Side-chain swaps in an antibody Fv modelled against a Chloroflexota hydrolase

The binder covers a patch of a Chloroflexota hydrolase made up of a short loop, the start of the helix that follows it, and a neighboring strand. The patch mixes aromatic side chains with polar groups and accessible backbone. All structures and binding outcomes described here are computed predictions, and none comes from an assay.

Target sequence: MNSLEQNSLCIDLDGTLAEITDDYSSAPPMPGAADALRTLRFNGWKIIIFTARHFNHWEITTRWLNDNHFEYDQLVFGKPTARFYIDDRGINFNGDWDSTVTKLINTSQ

Starting heavy and light variable domains: VH: QVQLVQSGAEVKKPGASVKVSCKASGYTFTDAGMSWVRQAPGQGLEWMGVILPKGKAYYAQKLQGRVTMTTDTSTSTAYMELRSLRSDDTAVYYCARYISNKLDVWGQGTTVTVSS VL: DIQMTQSPSSLSASVGDRVTITCRASEDIGDYLSWYQQKPGKAPKLLIYAADNLETGVPSRFSGSGSGTDFTLTISSLQPEDFATYYCQQTSGDITFGQGTKLEIK

This is the structural model for those sequences.
Amino acid sequence: MNSLEQNSLCIDLDGTLAEITDDYSSAPPMPGAADALRTLRFNGWKIIIFTARHFNHWEITTRWLNDNHFEYDQLVFGKPTARFYIDDRGINFNGDWDSTVTKLINTSQ
Amino acid sequence: QVQLVQSGAEVKKPGASVKVSCKASGYTFTDAGMSWVRQAPGQGLEWMGVILPKGKAYYAQKLQGRVTMTTDTSTSTAYMELRSLRSDDTAVYYCARYISNKLDVWGQGTTVTVSS
Amino acid sequence: DIQMTQSPSSLSASVGDRVTITCRASEDIGDYLSWYQQKPGKAPKLLIYAADNLETGVPSRFSGSGSGTDFTLTISSLQPEDFATYYCQQTSGDITFGQGTKLEIK
Repeated sequence: MNSLEQNSLCIDLDGTLAEITDDYSSAPPMPGAADALRTLRFNGWKIIIFTARHFNHWEITTRWLNDNHFEYDQLVFGKPTARFYIDDRGINFNGDWDSTVTKLINTSQ
Repeated sequence: QVQLVQSGAEVKKPGASVKVSCKASGYTFTDAGMSWVRQAPGQGLEWMGVILPKGKAYYAQKLQGRVTMTTDTSTSTAYMELRSLRSDDTAVYYCARYISNKLDVWGQGTTVTVSS
Repeated sequence: DIQMTQSPSSLSASVGDRVTITCRASEDIGDYLSWYQQKPGKAPKLLIYAADNLETGVPSRFSGSGSGTDFTLTISSLQPEDFATYYCQQTSGDITFGQGTKLEIK
């Protein structure tokens, strides 16, 4: 595992940074999400947003991220839509960004 | 005025690689993506892929593994490299600006001929 | 990939005629459909985007319609400069083009 893999987070968009809605442009941001990403980046994490959205939504998605003050290093489209994701590096998002940030900062130290 | 100017014609042998450049002017380069489209003689348009701002490229499934798309923001230039060339890769290669789900401005085209 | 099928493959028409070209998608693409004009030896030129929006600088005799799987490009009064091949293109998934329609002016 190289240093980039140890210092990076791959974070979902819909249901994690944005509430799931029918209209991407008006989705409410998840409480504390933008501050969470900023804190994680300050603590040395590279933020990769990985979304199931197709790249044809890149402008709406980028505009929404900017308008809601999300800071990130990379935006990647085309995550396969699935009921569950099984991964040995997975962290289940519980809806609480404050506790999630605390866990991640403790892990990196 | 928005303009895309491509590199000149190439003649290659099978198994070689080709890298075509596309220099953009007249807009903020990082505000739009760049798509690549090719057209074999007498044939229709074939999408090859797109590279978006912040450096992620998405390729047509049939070309996955043989194509690499990159950009140099300091020179406002997009690149498309196609490797392991075959005779059926002979085509005119176009770059086109990708914004608002349309290809609104096209380069003049670059002819690549692959022959033994 | 989403397949785009144009009809007809070619046609001949006279100046002043109303011309209709159709495009069918293999699955629902909403309004993520564009039309391009290509003259021999030239790059394609965007005419219509989002199924029915006329690109700036394109003559008003061009119009688009449809949604879902069935789309139409119409030229209301054919002009000599409209001799070209026309392509539809979807952006609902990985981009694909129709096979093209060659329009010849009698």

Binder residues carry the prefix H: for the heavy chain or L: for the light chain, and target residues carry none. Numbering runs sequentially along each chain and follows no antibody convention. On the target, H54, F55 and N56 lie in the loop, W58 and E59 in the helix, and Q74 through F77 in the strand.

In the starting model, framework residue H:W47 and CDR-H2 residues H:V50 and H:Y58 gather around F55, while H:L52 and H:P53 lie against W58. CDR-H2 also reaches Y72, V76 and F77. CDR-H3 meets F55, N56, W58 and E59, and CDR-L3 forms hydrogen bonds with H54 and N56. A script chooses the swaps, and each candidate is built on and compared with the reference, meaning the best design up to that point.

The first candidate combines H:L52I in CDR-H2 with H:Y98G in CDR-H3, and the pair is predicted to hurt binding. The isoleucine keeps the leucine's contacts with W58 and F77 and adds F55, but glycine cannot replace the tyrosine ring that lay against F55 and W58. H:I99 now meets those aromatics, while H:S100 loses its backbone hydrogen bond to E59 and H:N101 lets go of N56. Removing the ring plausibly unsettles CDR-H3, and the starting design remains the reference.

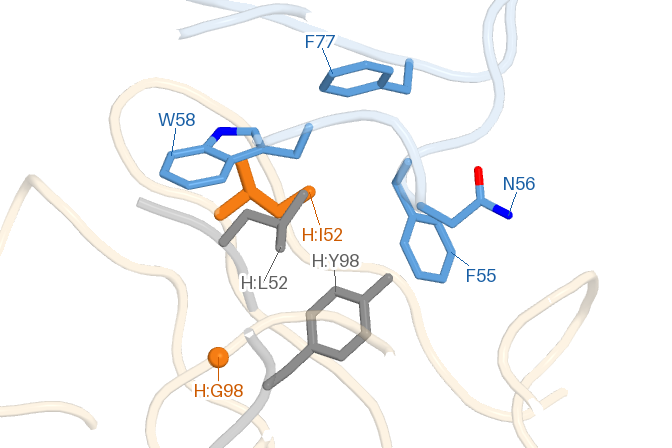
H:L52I and H:Y98G are shown near F55, N56, W58 and F77, with old side chains in gray, new ones in orange and target residues in blue. Dashes in these pictures mark polar contacts in a single prediction; a bond that most other predictions lack is treated as absent in the text.

Under H:L52R and the CDR-L3 swap L:T91I, predicted affinity falls sharply. The complex cannot be placed reliably, so the new contacts are unknown. Arginine brings a long, charged side chain to where leucine sat against W58 and F77, and isoleucine removes a hydroxyl from a residue whose backbone bonded to N56. Either could be responsible, and neither is kept.

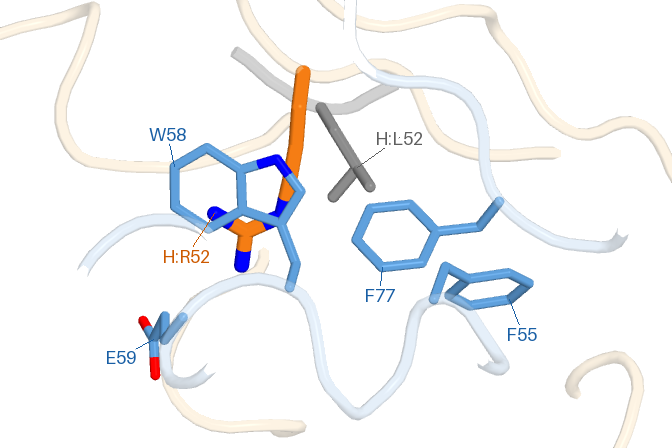
H:L52R is shown with target residues F55, W58, E59 and F77.

The next candidate pairs H:L52I with L:G30E in CDR-L1, and it is predicted to help binding. The isoleucine stays against W58 but loses F77, and light-chain position 30 has no stable contact before or after, so the contacts do not explain the gain. Isoleucine is evidently acceptable here, which points to H:Y98G as the likelier problem in the first candidate. Both swaps enter the reference.

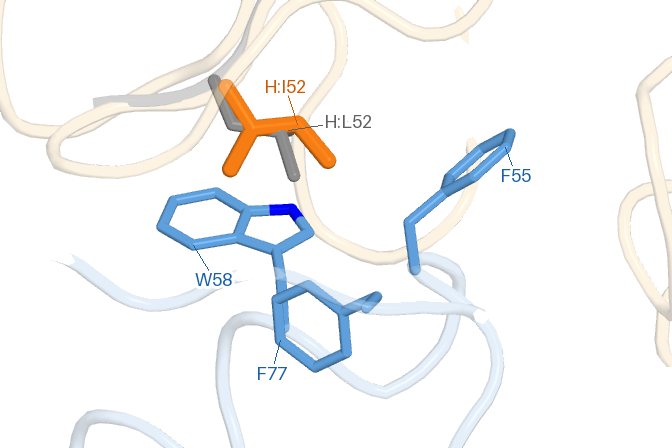
H:L52I is shown with target residues F55, W58 and F77.

With H:I99K in CDR-H3 and L:S92H in CDR-L3, the modelled Fv associates about as readily as the reference. Lysine, like isoleucine, only grazes E59, and histidine preserves the serine's hydrogen bond to N56. That bond comes from the binder's backbone, which may be why a different side chain is tolerated. A new bond from the H:G55 backbone to Q74 brings no evident benefit, and the reference is unchanged.

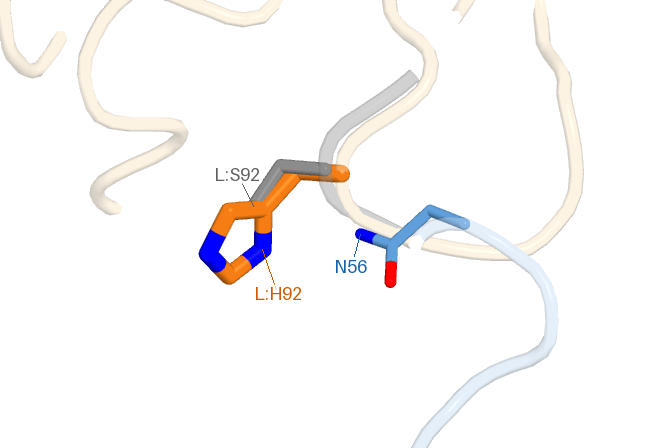
L:S92H is shown beside target residue N56.

Together, H:I52Y and H:I99K weaken the predicted interaction. The tyrosine keeps W58, adds contact with F55 and donates a hydrogen bond to the F55 backbone. The lysine now forms a salt bridge with E59, and H:S100 and H:G55 gain hydrogen bonds to E59 and Q74, respectively. However, H:Y98 loses W58. One reading is that the larger ring at position 52 displaces packing that is worth more than the added polar contacts. The candidate is set aside.

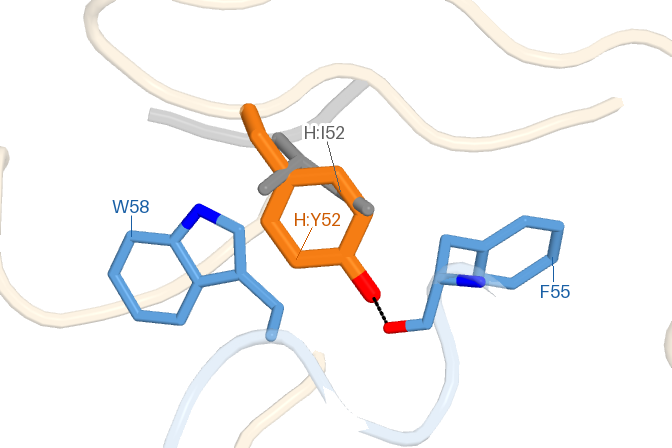
H:I52Y is shown with target residues F55 and W58.

After H:Y58F in CDR-H2 and L:Y32M in CDR-L1, computed binding deteriorates greatly. The phenylalanine retains F55, but the tyrosine's contact with F77 and its hydrogen bond to the F77 backbone both disappear. Methionine settles against N56, where the light-chain tyrosine only brushed N56 and H57, and H:I52 picks up F77. The missing hydroxyl is a plausible cause because it tied CDR-H2 to the strand, although the methionine may contribute. The reference stands.

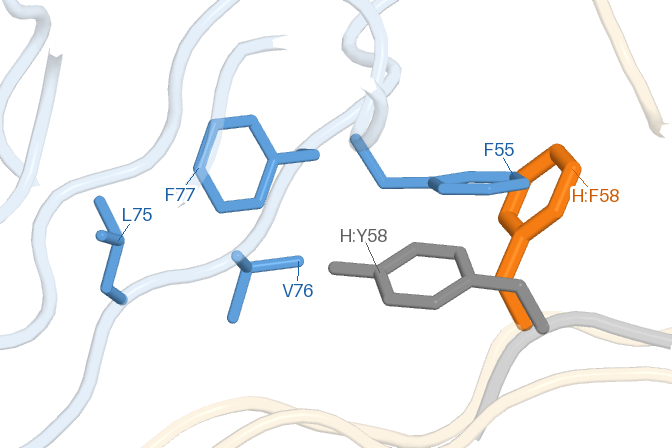
H:Y58F is shown with target residues F55, L75, V76 and F77.

Combining H:N101S in CDR-H3 with L:D94Y in CDR-L3 appears, in the model, to hurt binding severely. Asparagine rested against N56 and bonded to its backbone, whereas the shorter serine only skims N56 and E59. The tyrosine leans on F55 but gives up the aspartate's hydrogen bonding to H54. Both swaps remove polar links to the target loop, so the loss cannot be assigned to just one, and both are dropped.

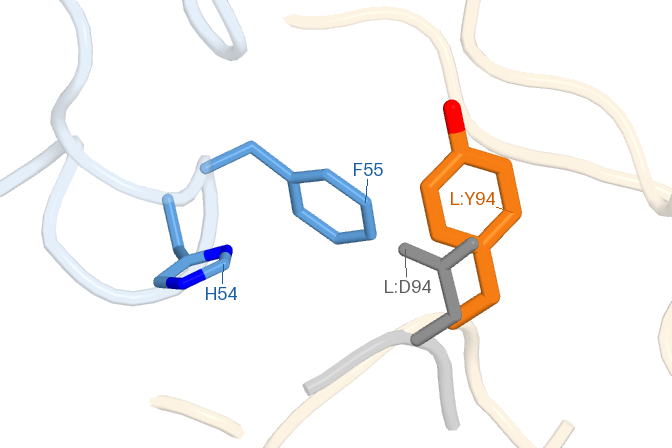
L:D94Y is shown with target residues H54 and F55.

Under H:Y98V and H:S100R, both in CDR-H3, the expected affinity drops steeply. No dependable binding arrangement emerges. Valine is probably too short to span F55 and W58 as tyrosine does, and arginine may crowd the spot where the serine backbone meets E59, despite carrying the opposite charge to that glutamate. The reference is retained.

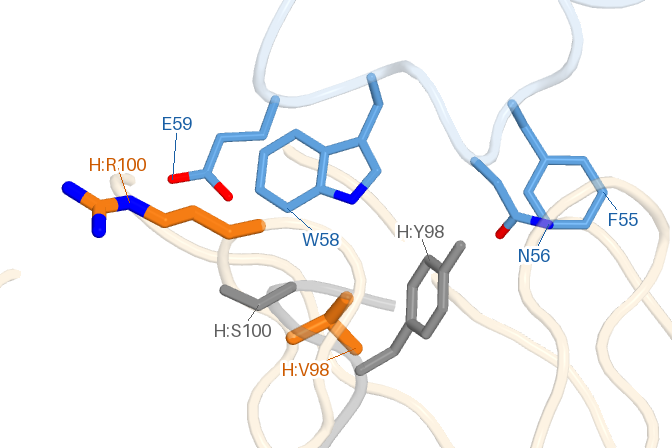
H:Y98V and H:S100R are shown with target residues F55, N56, W58 and E59.

Another candidate carries H:G55L in CDR-H2 and L:T91S, and it makes little difference to predicted binding. Glycine lay at the fringe of Q74 and L75, and leucine now fits against L75 and F77. Meanwhile, a backbone-to-backbone hydrogen bond between H:K54 and L75 is lost, as are the contacts of H:K56 with V76 and of H:Y98 with W58. These gains and losses may cancel. Serine keeps the threonine's backbone bond to N56, and neither swap is adopted.

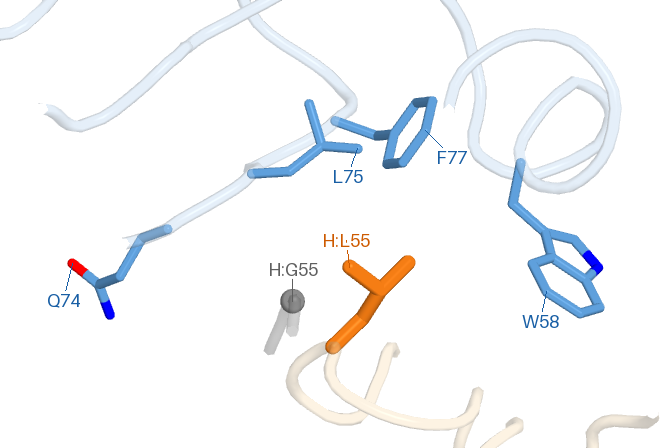
H:G55L is shown with target residues W58, Q74, L75 and F77.

With H:Y98R and H:S100F, the Fv is predicted to associate far less readily than the reference. Again the model finds no trustworthy placement. The tyrosine against F55 and W58 gives way to a charged group, and the small serine beside E59 to a bulky ring. Glycine, valine and arginine at position 98 have now all accompanied predicted losses, consistent with a need for the aromatic ring, though none is tested alone. The candidate is discarded.

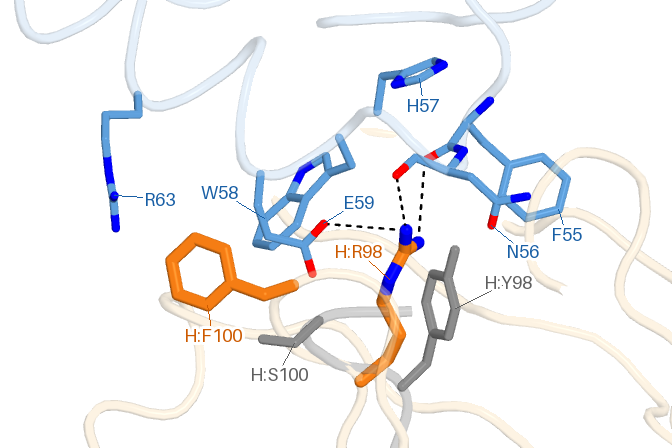
H:Y98R and H:S100F are shown with target residues F55, N56, H57, W58, E59 and R63.

The pairing of H:D31E in CDR-H1 with H:V50I in CDR-H2 weakens the modelled interaction. Position 31 remains at the margin of W58, and isoleucine touches F55 just as valine does, so the contacts give no clear reason. The extra carbon at position 50 might fit poorly in the close surroundings of F55. The reference keeps its aspartate and valine.

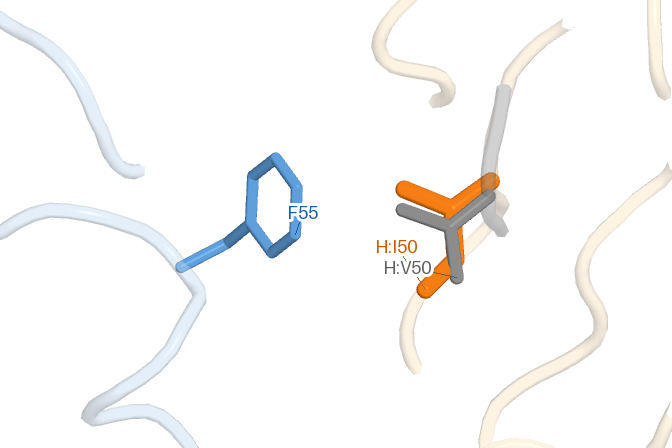
H:V50I is shown beside target residue F55.

After H:A32S in CDR-H1 and H:K56V in CDR-H2, predicted binding remains comparable. Serine makes the same glancing contact with W58 as alanine, and valine takes over the lysine's packing against V76. This suggests that the contact with V76 needs only a stretch of hydrocarbon and does not depend on the positive charge. The swaps are not carried forward.

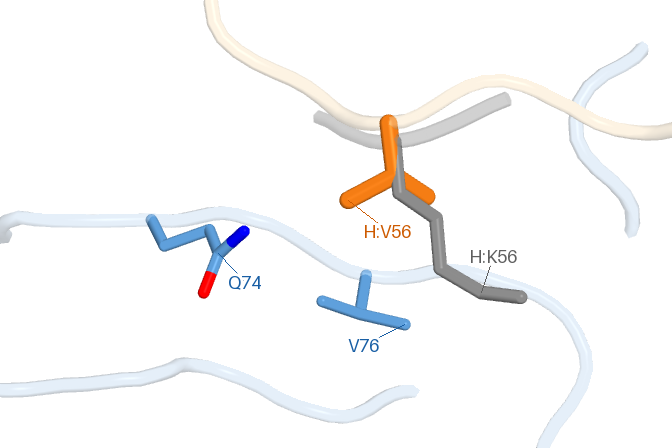
H:K56V is shown with target residues Q74 and V76.

The CDR-H2 swaps H:V50L and H:G55Q seem, by prediction, to hurt binding. Leucine still contacts F55, glutamine makes only marginal contact with L75, and the backbone bond between H:K54 and L75 is lost. That bond also disappeared with H:G55L at no net cost, but glutamine supplies no packing in its place. This is also another predicted loss with a larger residue at position 50, so either swap could matter. The reference does not change.

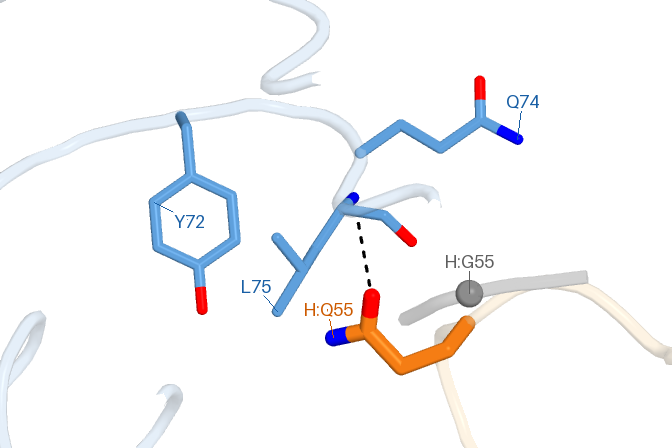
H:G55Q is shown with target residues Y72, Q74 and L75.

Under H:K56E and L:Y32T, the computed affinity rises. Glutamate keeps the lysine's contact with V76 and adds a hydrogen bond to Q74, whose amide is a natural donor to a carboxylate. Threonine gives up the tyrosine's faint contact with N56 and H57. Elsewhere, H:I52 gains F77 and H:K54 loses its backbone bond with L75. The link to Q74, which neither lysine nor valine makes, is a plausible source of the gain, but it is not isolated. This candidate becomes the reference.

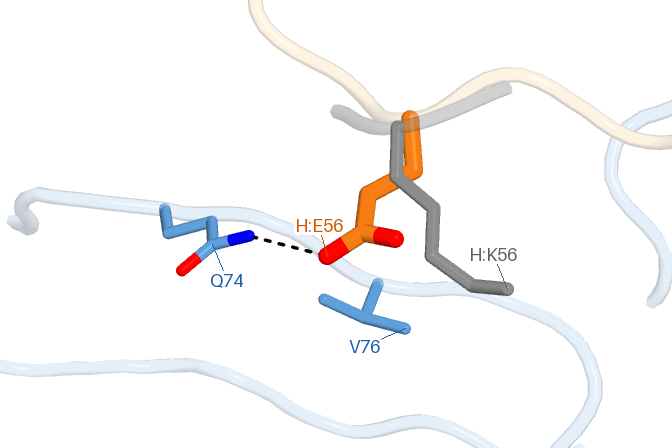
H:K56E is shown with target residues Q74 and V76.

The next pair, H:I52L and H:K54G in CDR-H2, is predicted to help binding. The restored leucine meets W58 and F77 just as isoleucine does. The lysine by now only brushes L75, and glycine makes no lasting contact. The contacts leave the gain unexplained, though glycine may let the CDR-H2 turn adopt a more comfortable shape. Both swaps are carried forward.

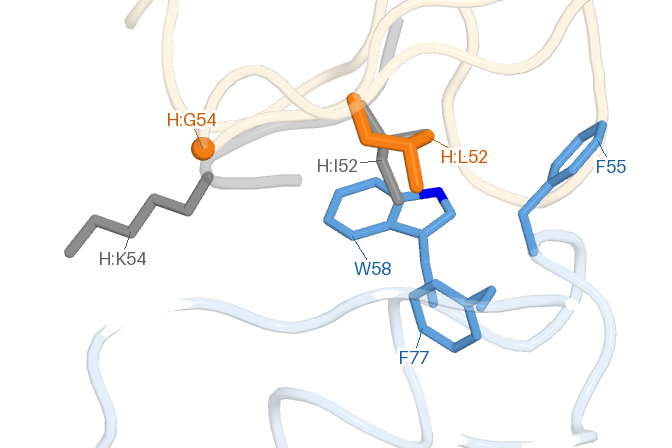
H:I52L and H:K54G are shown with target residues F55, W58 and F77.

With H:Y58F and H:S100R, the modelled Fv associates much less readily than the reference. Phenylalanine keeps both F55 and F77 but cannot bond to the F77 backbone. Arginine retains the backbone bond to E59 and loses the additional hydrogen bonding that serine makes there in this reference. H:E56 leaves Q74 for F77 and its backbone, and H:L52 gains F55, without rescuing the result. Both heavy-chain swaps have appeared in earlier large predicted losses, so either may contribute. The reference stands.

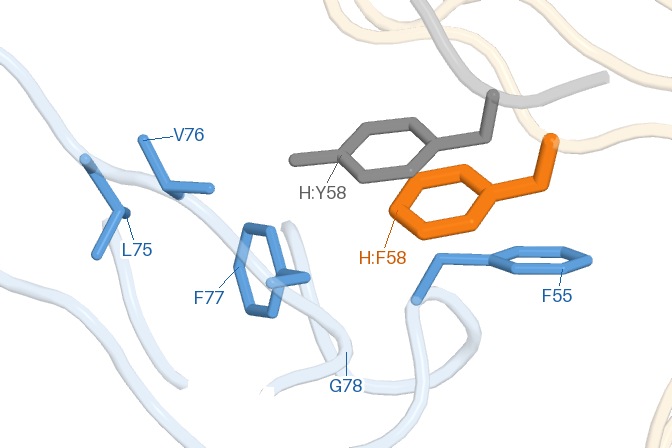
H:Y58F is shown with target residues F55, L75, V76, F77 and G78.

The best design overall is the reference established by H:I52L and H:K54G. It differs from the start by H:K54G, H:K56E, L:G30E and L:Y32T, with position 52 back at leucine. Its interface is modelled with confidence, and it is predicted to bind far better than the starting Fv.

Final heavy and light variable domains: VH: QVQLVQSGAEVKKPGASVKVSCKASGYTFTDAGMSWVRQAPGQGLEWMGVILPGGEAYYAQKLQGRVTMTTDTSTSTAYMELRSLRSDDTAVYYCARYISNKLDVWGQGTTVTVSS VL: DIQMTQSPSSLSASVGDRVTITCRASEDIEDTLSWYQQKPGKAPKLLIYAADNLETGVPSRFSGSGSGTDFTLTISSLQPEDFATYYCQQTSGDITFGQGTKLEIK

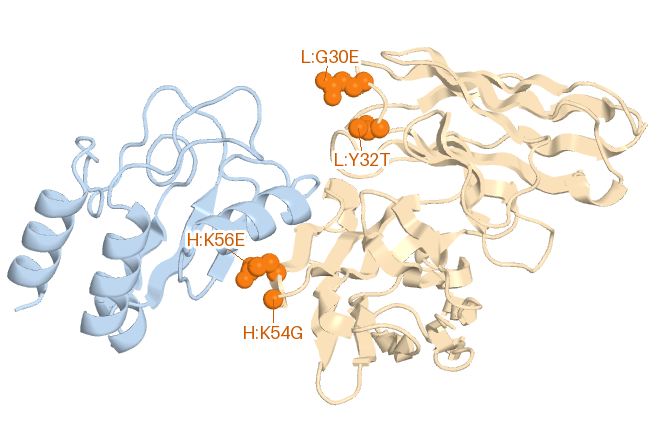
The whole final complex is shown with the target in pale blue, the binder in pale orange and the side chains that differ from the start as orange spheres.

The predictions favor a binder that encloses the target's F55, W58 and F77 with well-fitted hydrophobic side chains. H:W47, H:V50 and H:P53 contribute to this surface, along with leucine or isoleucine at heavy-chain position 52 and tyrosines at 58 and 98, with H:Y58 also bonding to the F77 backbone. Around this core they favor small polar residues: H:E56 toward Q74, H:S100 toward E59, H:N101 toward N56 and L:D94 toward H54. Light-chain positions 91 and 92 hold N56 through their backbone and accept some variation, and the favored residues at H:G54, L:E30 and L:T32 need no stable target contact.

Because every swap is tested with a partner, the cautions are inferences. The predictions argue against enlarging H:V50, placing arginine or tyrosine at heavy-chain position 52, removing the hydroxyl of H:Y58 or the ring of H:Y98, putting a bulky residue at H:S100, and giving up the polar links of H:N101 and L:D94 together. They favor keeping the aromatic packing and the hydrogen bonds to the target backbone intact while refining the edge of CDR-H2.